Side-chain swaps in a minibinder against a Streptomyces SMI1/KNR4 family protein

The target was an SMI1/KNR4 family protein from Streptomyces.

Target sequence: MTDDELLLAVRAHVAGRGLPGPASVQDVAAFEQMVGHPMPDLLKSLYLEVANGGFGPKKTLSLTDTGNWFSDRADLTMAYHDFTTDPDHQLPPGIVPLMDRGCAMWALIDFRTADGQMWDWDPNLCCLPHALAPLEQSLAQWLADWLHDVMPDGPYPHRELSSRDCPDR

Starting binder sequence: PYADRTPEEREEARALAAQMRRSAEYNIFKLQRRVRRRRGGAAALAEEIELFREYFEYHIRARGLPELFPLLDDLVAALERRFLGR

The predicted pose of the binder on its target:
């Protein structure tokens, strides 16, 4: 499925859901400056042409605060700032929280990659090397799996817990 | 609860129990943030508690440690009492 086909399919899938109107080019540029990397083109097109958040599985964060929060954080700016500057989280720069998966877990997108490498972050695990792991998906594949209903309906994909490989904290 | 387990199984059970307690504390913080921001009301809080339960239910089953279900039930009940008035 091409990126253009994905955009049309996502738009059709979320039609009538009352999602926030699209974000602005200025807001995209401001967030790119904060992260220090360009937004992957597909994600940028989704925010500019489909909606300011609420697409994808479990509804992605808005780029900017619309007043309609899809998490306990308002938008990408709040989530990225909180998780990269908080000593208790220390998310590496360039990896952006995209979707609150519940139970403190997140799906993230890597702005350091043009195709938007997806990551899983499970802070329930005891240390960052086990908490943060790449998925086998780019953003496009992640959205395609969602649209084709091949994502699990039940618990998210979970990594094996490994307390032996992590220092006590 | 670990009497019939190998030492390795007992260590794994203790580690999982500790992780469940740590995660419950972290989710208390997250749920308190939702309440202060008035996001989603009781339905959103119930969904978060159910996702917590589903996560650890999966890991209890995957590791074959059903003796940990009572702890999970206790933690879920505490969250429900605190945030849902149940």
């Amino acid at each position: 499925m091409t990126d253009d086909e994905l955009l049309l399919a996502v738009r059709a899938h979320v039609a009538g859901r009352g999602l926030p109107g699209p974000a602005s080019v200025q807001d995209v540029a401001a967030f790119e400056q904060m992260v220090g990397h360009p937004m992957p083109d597909l994600l940028k097109s989704l925010y500019l042409e489909v909606a300011n958040g609420g697409f994808g599985p479990k509804k992605t964060l808005s780029l900017t605060d619309t007043g309609n929060w899809f998490s306990d954080r308002a938008d990408l700016t709040m989530a990225y700032h909180d998780f990269t500057t908080d000593p208790d989280h220390q998310l590496p720069p360039g990896i952006v929280p995209l979707m609150d998966r519940g139970c403190a877990m997140w799906a993230l997108i890597d702005f350091r990659t043009a195709d938007g490498q997806m990551w899983d972050w499970d802070p329930n695990l005891c240390c960052l090397p086990h908490a943060l792991a790449p998925l086998e998906q780019s953003l496009a594949q992640w959205l395609a799996d969602w649209l084709h209903d091949v994502m699990p309906d039940g618990p998210y994909p979970h990594r094996e817990l490994s307390s032996r490989d992590c220092p006590d904290r | 609860p670990y009497a019939d387990r190998t030492p390795e199984e007992r260590e794994e059970a203790r580690a999982l129990a500790a992780q469940m307690r740590r995660s419950a504390e972290y989710n208390i913080f997250k749920l308190q943030r939702r309440v202060r921001r008035r996001r989603g009301g009781a339905a959103a809080l119930a969904e978060e508690i159910e996702l917590f339960r589903e996560y650890f239910e999966y890991h209890i089953r995957a590791r074959g440690l059903p003796e940990l279900f009572p702890l999970l039930d206790d933690l879920v009940a505490a969250l429900e009492r605190r945030f849902l008035g149940r």

All structures and outcomes described here were computed predictions of the binding interface, not measurements.

1. Tyr55Lys replaced a tyrosine in binder helix 2 that lay against target Cys103, Met105, Asp122 and Asn124 and hydrogen-bonded to Asp122. Due to this swap, the predicted interaction was undermined, and the starting sequence remained the working design. The mutant could not be placed reliably on the target. A flexible, charged lysine was probably a poor substitute for the ring's broad surface.

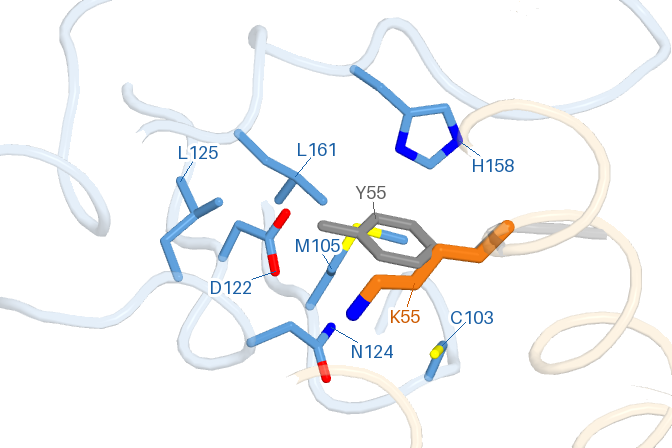
Tyr55Lys is overlaid on the earlier pose, with the old side chain gray, the new one orange, and target residues including Cys103, Met105 and Asp122 blue. The close-ups each come from a single predicted structure, whose polar contacts are dashed; a bond that most other predictions lack is treated as absent in the text.

2. Tyr55Asn exchanged the same ring, and its bond to target Asp122, for a short amide. With this swap applied, modelled binding was reduced. No dependable pose emerged, suggesting that hydrogen-bonding ability was insufficient without tyrosine's reach and bulk.

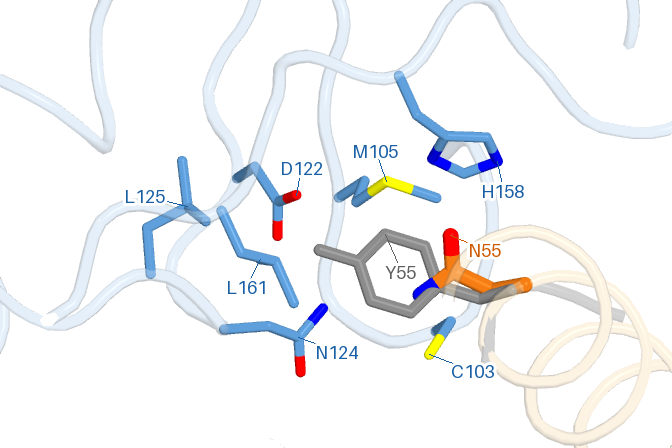
Tyr55Asn is overlaid on the earlier pose beside target Cys103, Met105, Asp122 and Asn124.

3. Arg39Tyr changed a binder loop residue that touched target Trp69 and hydrogen-bonded to the Gly67 backbone. In this mutant, the binder's predicted hold was stronger, and it became the working design. Tyr39 rested against target Ser71. A rigid ring may have suited this target loop better than a mobile, charged chain.

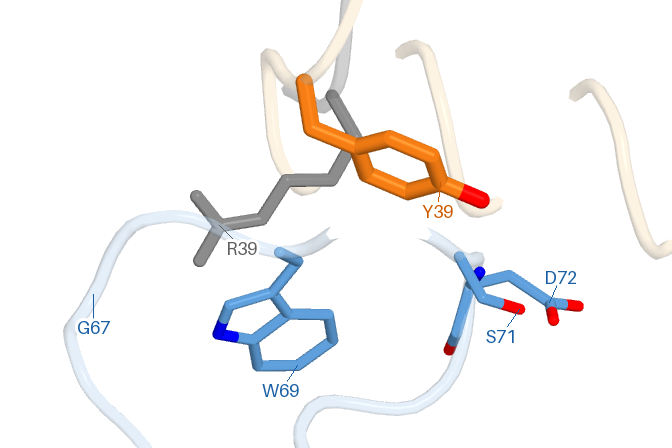
Arg39Tyr is shown with target Gly67, Trp69, Ser71 and Asp72.

4. His59Asn shortened a helix 2 residue that contacted target Leu161. The computed interaction kept roughly the strength of the working design, and the swap was not retained. Asn59 had no stable target partner, while binder Arg33 gained a salt bridge to target Asp72. Either the histidine contact mattered little or the new bridge offset its loss.

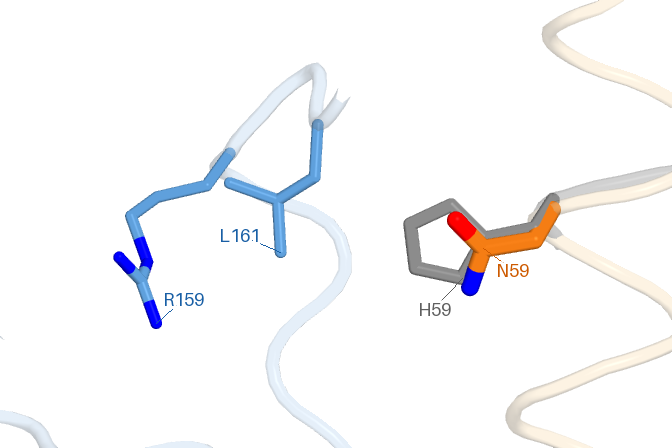
His59Asn is shown with target Arg159 and Leu161.

5. Glu48Lys reversed the charge of a helix 2 residue that sat near target Asp100, also negative, and hydrogen-bonded to the Cys103 backbone. The swap was predicted to hurt binding. The mutant's placement was uncertain. Lysine cannot accept a hydrogen bond as glutamate does, so losing the backbone bond may have outweighed any relief of repulsion.

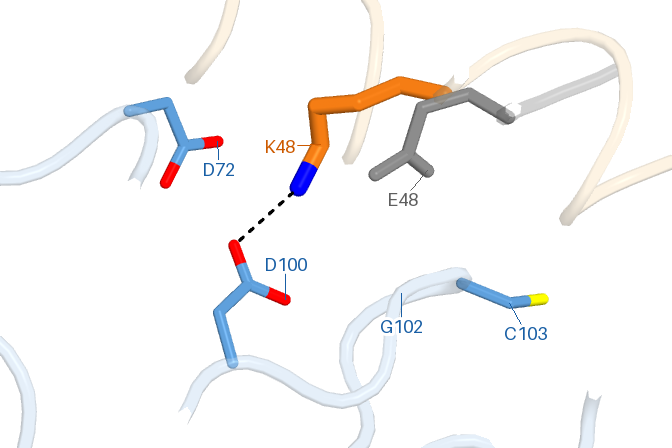
Glu48Lys is shown with target Asp100, Gly102 and Cys103.

6. Ser23Tyr enlarged a residue in binder helix 1 that hydrogen-bonded to target Asn124. Due to this swap, the modelled interaction was undermined. No trustworthy arrangement of the complex resulted, possibly because the ring crowded a site that fitted serine closely.

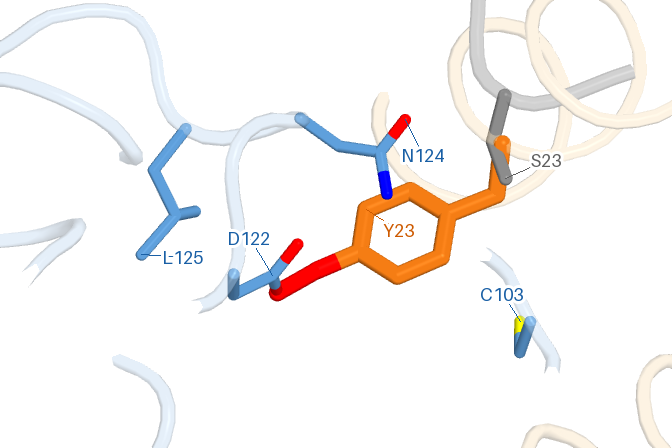
Ser23Tyr is shown with target Cys103, Asp122 and Asn124.

7. Glu11His+Glu48Tyr removed two binder acids: Glu11 in helix 1 grazed target Ser163, and Glu48 bonded to the target Cys103 backbone near Asp100. With both applied, predicted binding was greatly reduced. The binder could not be positioned with confidence. The loss was consistent with a need for Glu48, as in mutant 5, although neither swap was tested alone.

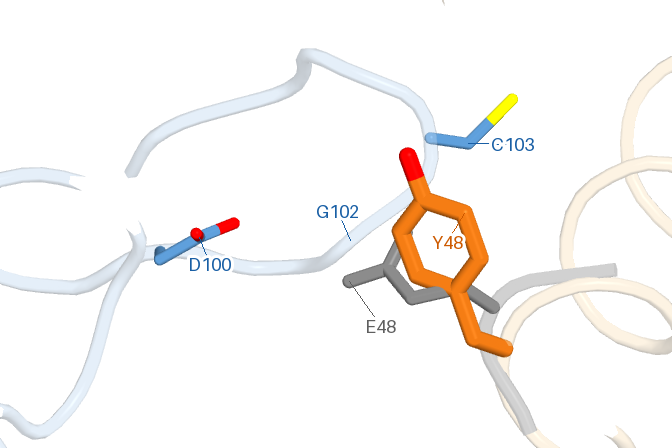
Glu48Tyr is overlaid on the earlier pose beside target Asp100, Gly102 and Cys103.

8. Leu51Phe enlarged a helix 2 residue that only brushed target Lys58, Arg101, Gly102, Cys103, Pro155 and Tyr156. In this mutant, the binder's computed hold was weaker. Phe51 pressed against target Arg101, Gly102, Cys103 and Met105. This added packing did not explain the loss, though the rigid ring may have fitted awkwardly.

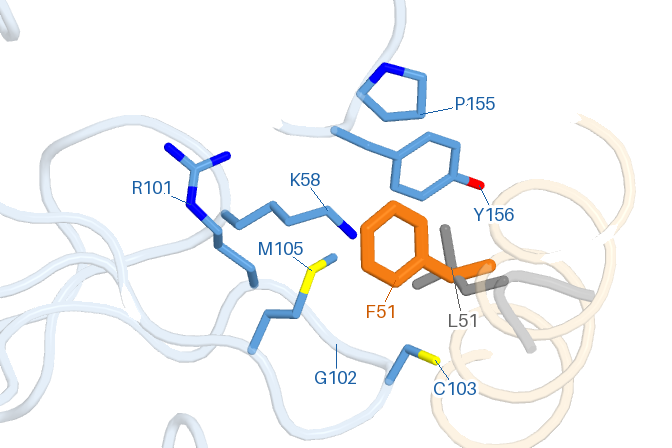
Leu51Phe is shown with target Arg101, Gly102, Cys103 and Met105.

9. Arg63Leu replaced a helix 2 arginine that lay against target Leu161 and hydrogen-bonded to its backbone. The predicted interaction kept about the strength of the working design, which stayed as it was. Leu63 preserved the packing without the hydrogen bond, suggesting that the bond contributed little.

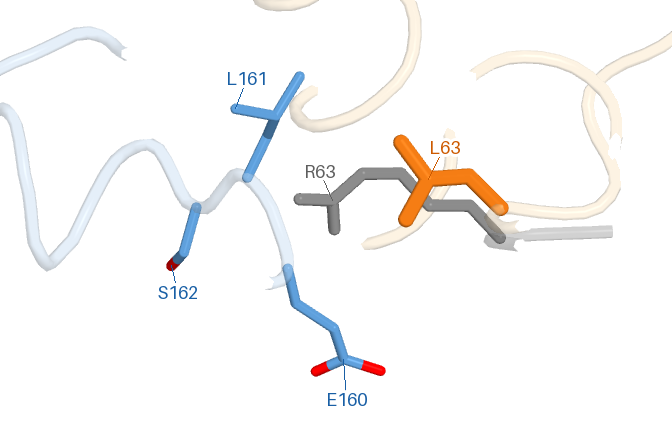
Arg63Leu is shown with target Glu160, Leu161 and Ser162.

10. Glu11Ala+Phe29Arg altered helix 1, where Glu11 skimmed target Ser163 and Phe29 had no consistent target contact. The pair helped modelled binding and entered the working design. Neither new residue engaged the target steadily, but binder Arg33 gained a salt bridge to target Asp72, and binder Phe56 met target Asn124. A more positive binder may have complemented this acidic site, although neither swap could be credited alone.

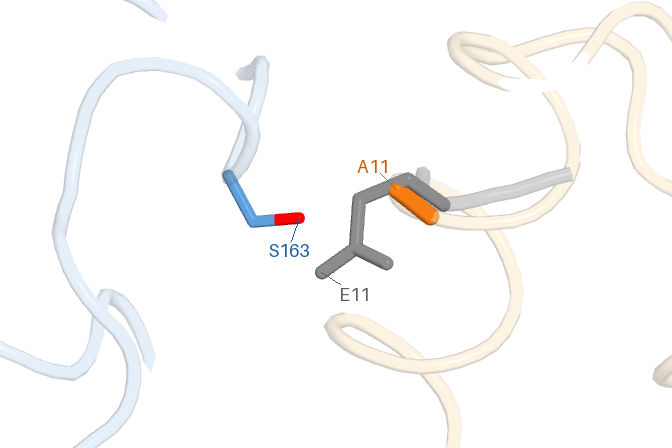
Glu11Ala is shown with target Ser163.

11. Tyr39Pro+Leu51Glu replaced the loop tyrosine, now against target Trp69, and the leucine, now against target Gly102. The computed interaction lost strength against the working design. Pro39 made no lasting contact, while Glu51 still touched Gly102 and formed salt bridges to target Lys58 and Lys59. Helix 1 gained some packing, but binder Phe56 left target Asn124. The new bridges may not have repaid the lost aromatic contacts or the cost of partly burying a charge, though the two swaps' effects were not separated.

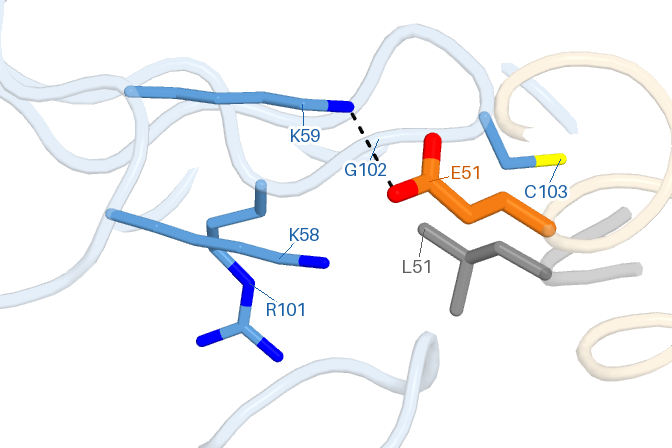
Leu51Glu is shown with target Lys58, Lys59 and Gly102.

12. Arg37Tyr+Tyr55Leu changed a helix 1 arginine resting on target Trp69 and the tyrosine spanning target Cys103, Met105, Asp122 and Asn124. Due to these swaps, the predicted interaction was severely undermined. Tyr37 stayed on Trp69, whereas Leu55 touched target Cys103, Met105 and Tyr156 but lost Asp122 and Asn124. Those missing polar partners offered a plausible cause, but Arg37Tyr may also have contributed.

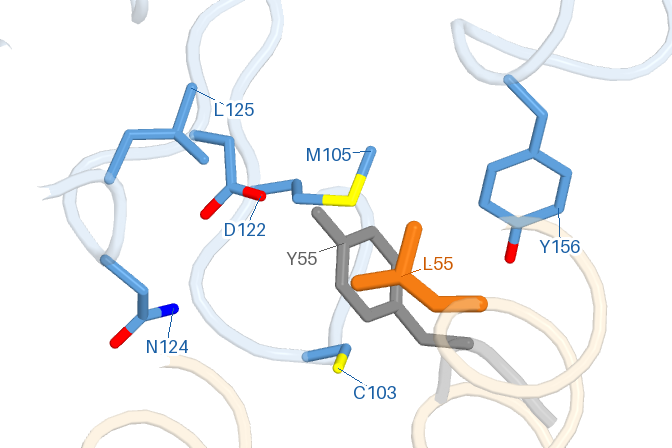
Tyr55Leu is shown with target Cys103, Met105, Asp122, Asn124 and Tyr156.

13. Tyr55Gly removed the side chain that covered that same patch and hydrogen-bonded to target Asp122. With this swap applied, expected binding was reduced. Gly55 only grazed target Cys103 and Pro155. Binder Arg37 gained a hydrogen bond to the target Asp72 backbone and binder His59 reached target Pro155, but these apparently could not replace the tyrosine. Glycine also tends to destabilize helices.

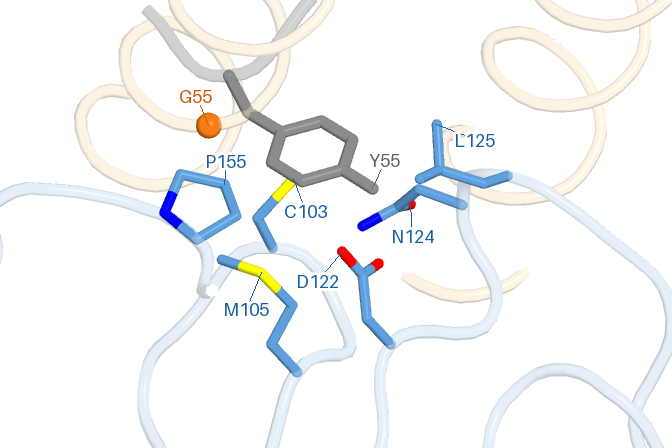
Tyr55Gly is shown with target Cys103, Met105, Asp122 and Pro155.

14. Ser23His put a ring in place of the serine bonded to target Asn124. In this mutant, the binder's modelled hold was weaker. His23 contacted target Cys103, Met105 and Asn124 and hydrogen-bonded to Asp122 and the Cys103 backbone. Binder Gln19 and Arg22 also gained contacts, but binder Tyr55 and Phe56 both lost target Asn124. As with tyrosine here, the larger side chain probably crowded its neighbours.

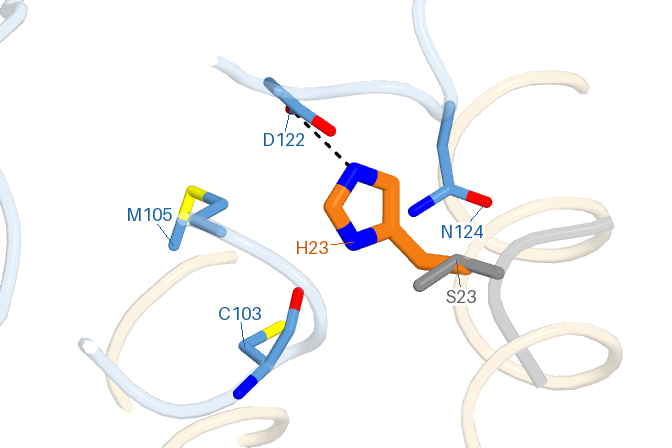
Ser23His is shown with target Cys103, Met105, Asp122 and Asn124.

15. Glu12Thr changed a helix 1 residue with no persistent target contact. The predicted interaction roughly matched that of the working design, and the swap was not kept. Thr12 likewise had no steady partner, although binder Arg33 came against target Arg73. The position probably lay too far from the main interface to matter much.

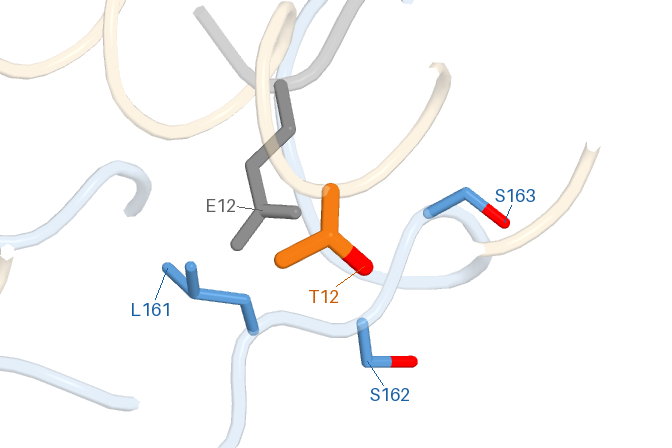
Glu12Thr is shown with target Leu161, Ser162 and Ser163.

16. Tyr39Phe+His59Phe removed the hydroxyl from the ring on target Trp69 and replaced a histidine that by now had no stable target contact. The pair hurt computed binding. Phe39 remained on Trp69, and Phe59 reached target Leu161. Binder Gln19 moved from target Leu125 to Leu161, binder Glu47 formed a salt bridge to target Lys58, and binder Tyr58 met target Pro157. These contacts did not explain the decline or identify the swap responsible.

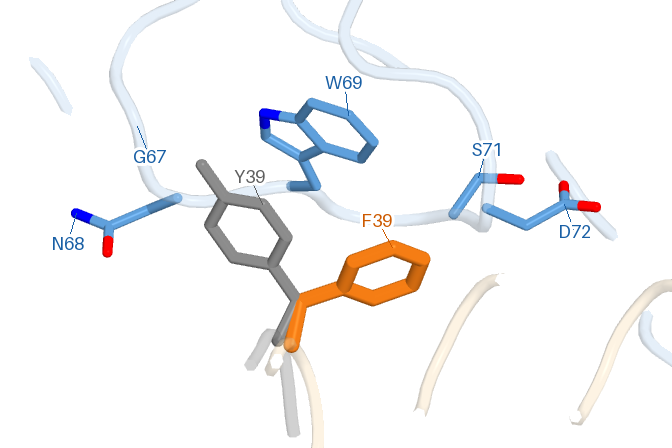
Tyr39Phe is shown with target Trp69, Ser71 and Asp72.

17. Leu51Phe+His59Asn changed the leucine on target Gly102 and the unengaged histidine. Due to these swaps, the modelled interaction was undermined. Phe51 lay against target Gly102, Cys103, Met105 and Tyr156, Asn59 found no regular partner, and binder Tyr26 gained a hydrogen bond to target Arg73. Mutants 4 and 8, which tested the swaps singly on an earlier design, pointed to phenylalanine as the likelier cause.

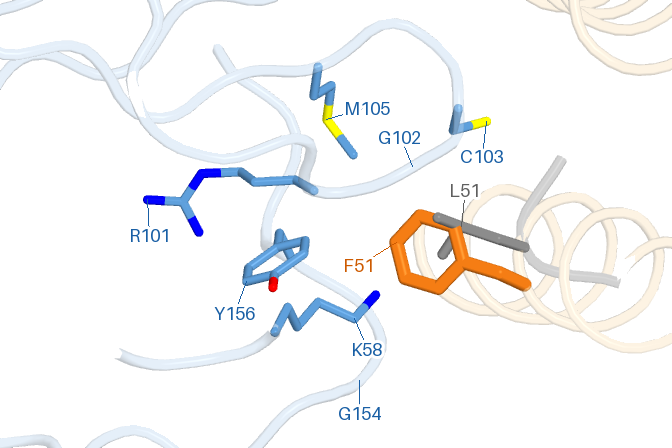
Leu51Phe is shown with target Gly102, Cys103, Met105 and Tyr156.

18. Arg34Met replaced a helix 1 arginine in marginal contact with target Ser71 and Asp72. With this swap applied, predicted binding was greatly enhanced, and the mutant became the working design. Met34 settled against Asp72 and the pose shifted. Binder Gln19 reached target Cys126, binder Tyr26 met target Pro123, and binder Asn27 hydrogen-bonded to target Asn124. Exchanging a long side chain that made no salt bridge to the target for a smaller, neutral one probably let helix 1 seat more closely.

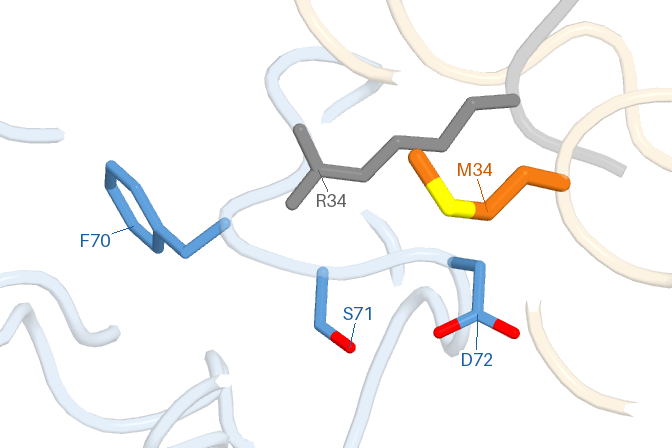
Arg34Met is shown with target Phe70, Ser71 and Asp72.

The best design overall was mutant 18, which carried Glu11Ala+Phe29Arg+Arg34Met+Arg39Tyr. Its interface was confidently modelled, and its predicted binding was far better than that of the start.

Final binder sequence: PYADRTPEERAEARALAAQMRRSAEYNIRKLQRMVRRRYGGAAALAEEIELFREYFEYHIRARGLPELFPLLDDLVAALERRFLGR

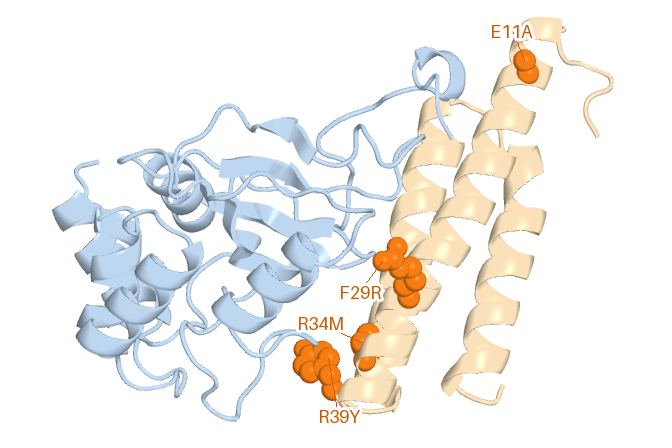
The final complex is shown with the target pale blue, the binder pale orange, and the side chains that differ from the start as orange spheres.

The predictions favored a binder that covered the target's Asp100–Met105 and Asp122–Cys126 segments with two helices. On helix 2, they preferred tyrosine at position 55, which combined broad packing with a hydrogen bond to target Asp122. They also preferred glutamate at 48, bonded to the target Cys103 backbone despite the nearby acid, and a moderately sized leucine at 51. On helix 1, they favored a small serine at 23 beside target Asn124. Binder Tyr26 and Lys30, never varied, added a hydrogen bond to target His89 and a salt bridge to target Asp100, respectively.

Against the target's Trp69–Asp72 loop, the predictions favored uncharged packing residues over arginine at two binder positions: methionine at 34 and tyrosine at 39. Binder Ala11 and Arg29 were favored as a pair, with Arg29 forming salt bridges to target Asp86 and Asp88 in the final model. Binder positions 12, 59 and 63 tolerated the single swaps tried. The predictions argued against replacing Tyr55 or Glu48, and against rings at 23 or 51, even where those rings made additional contacts.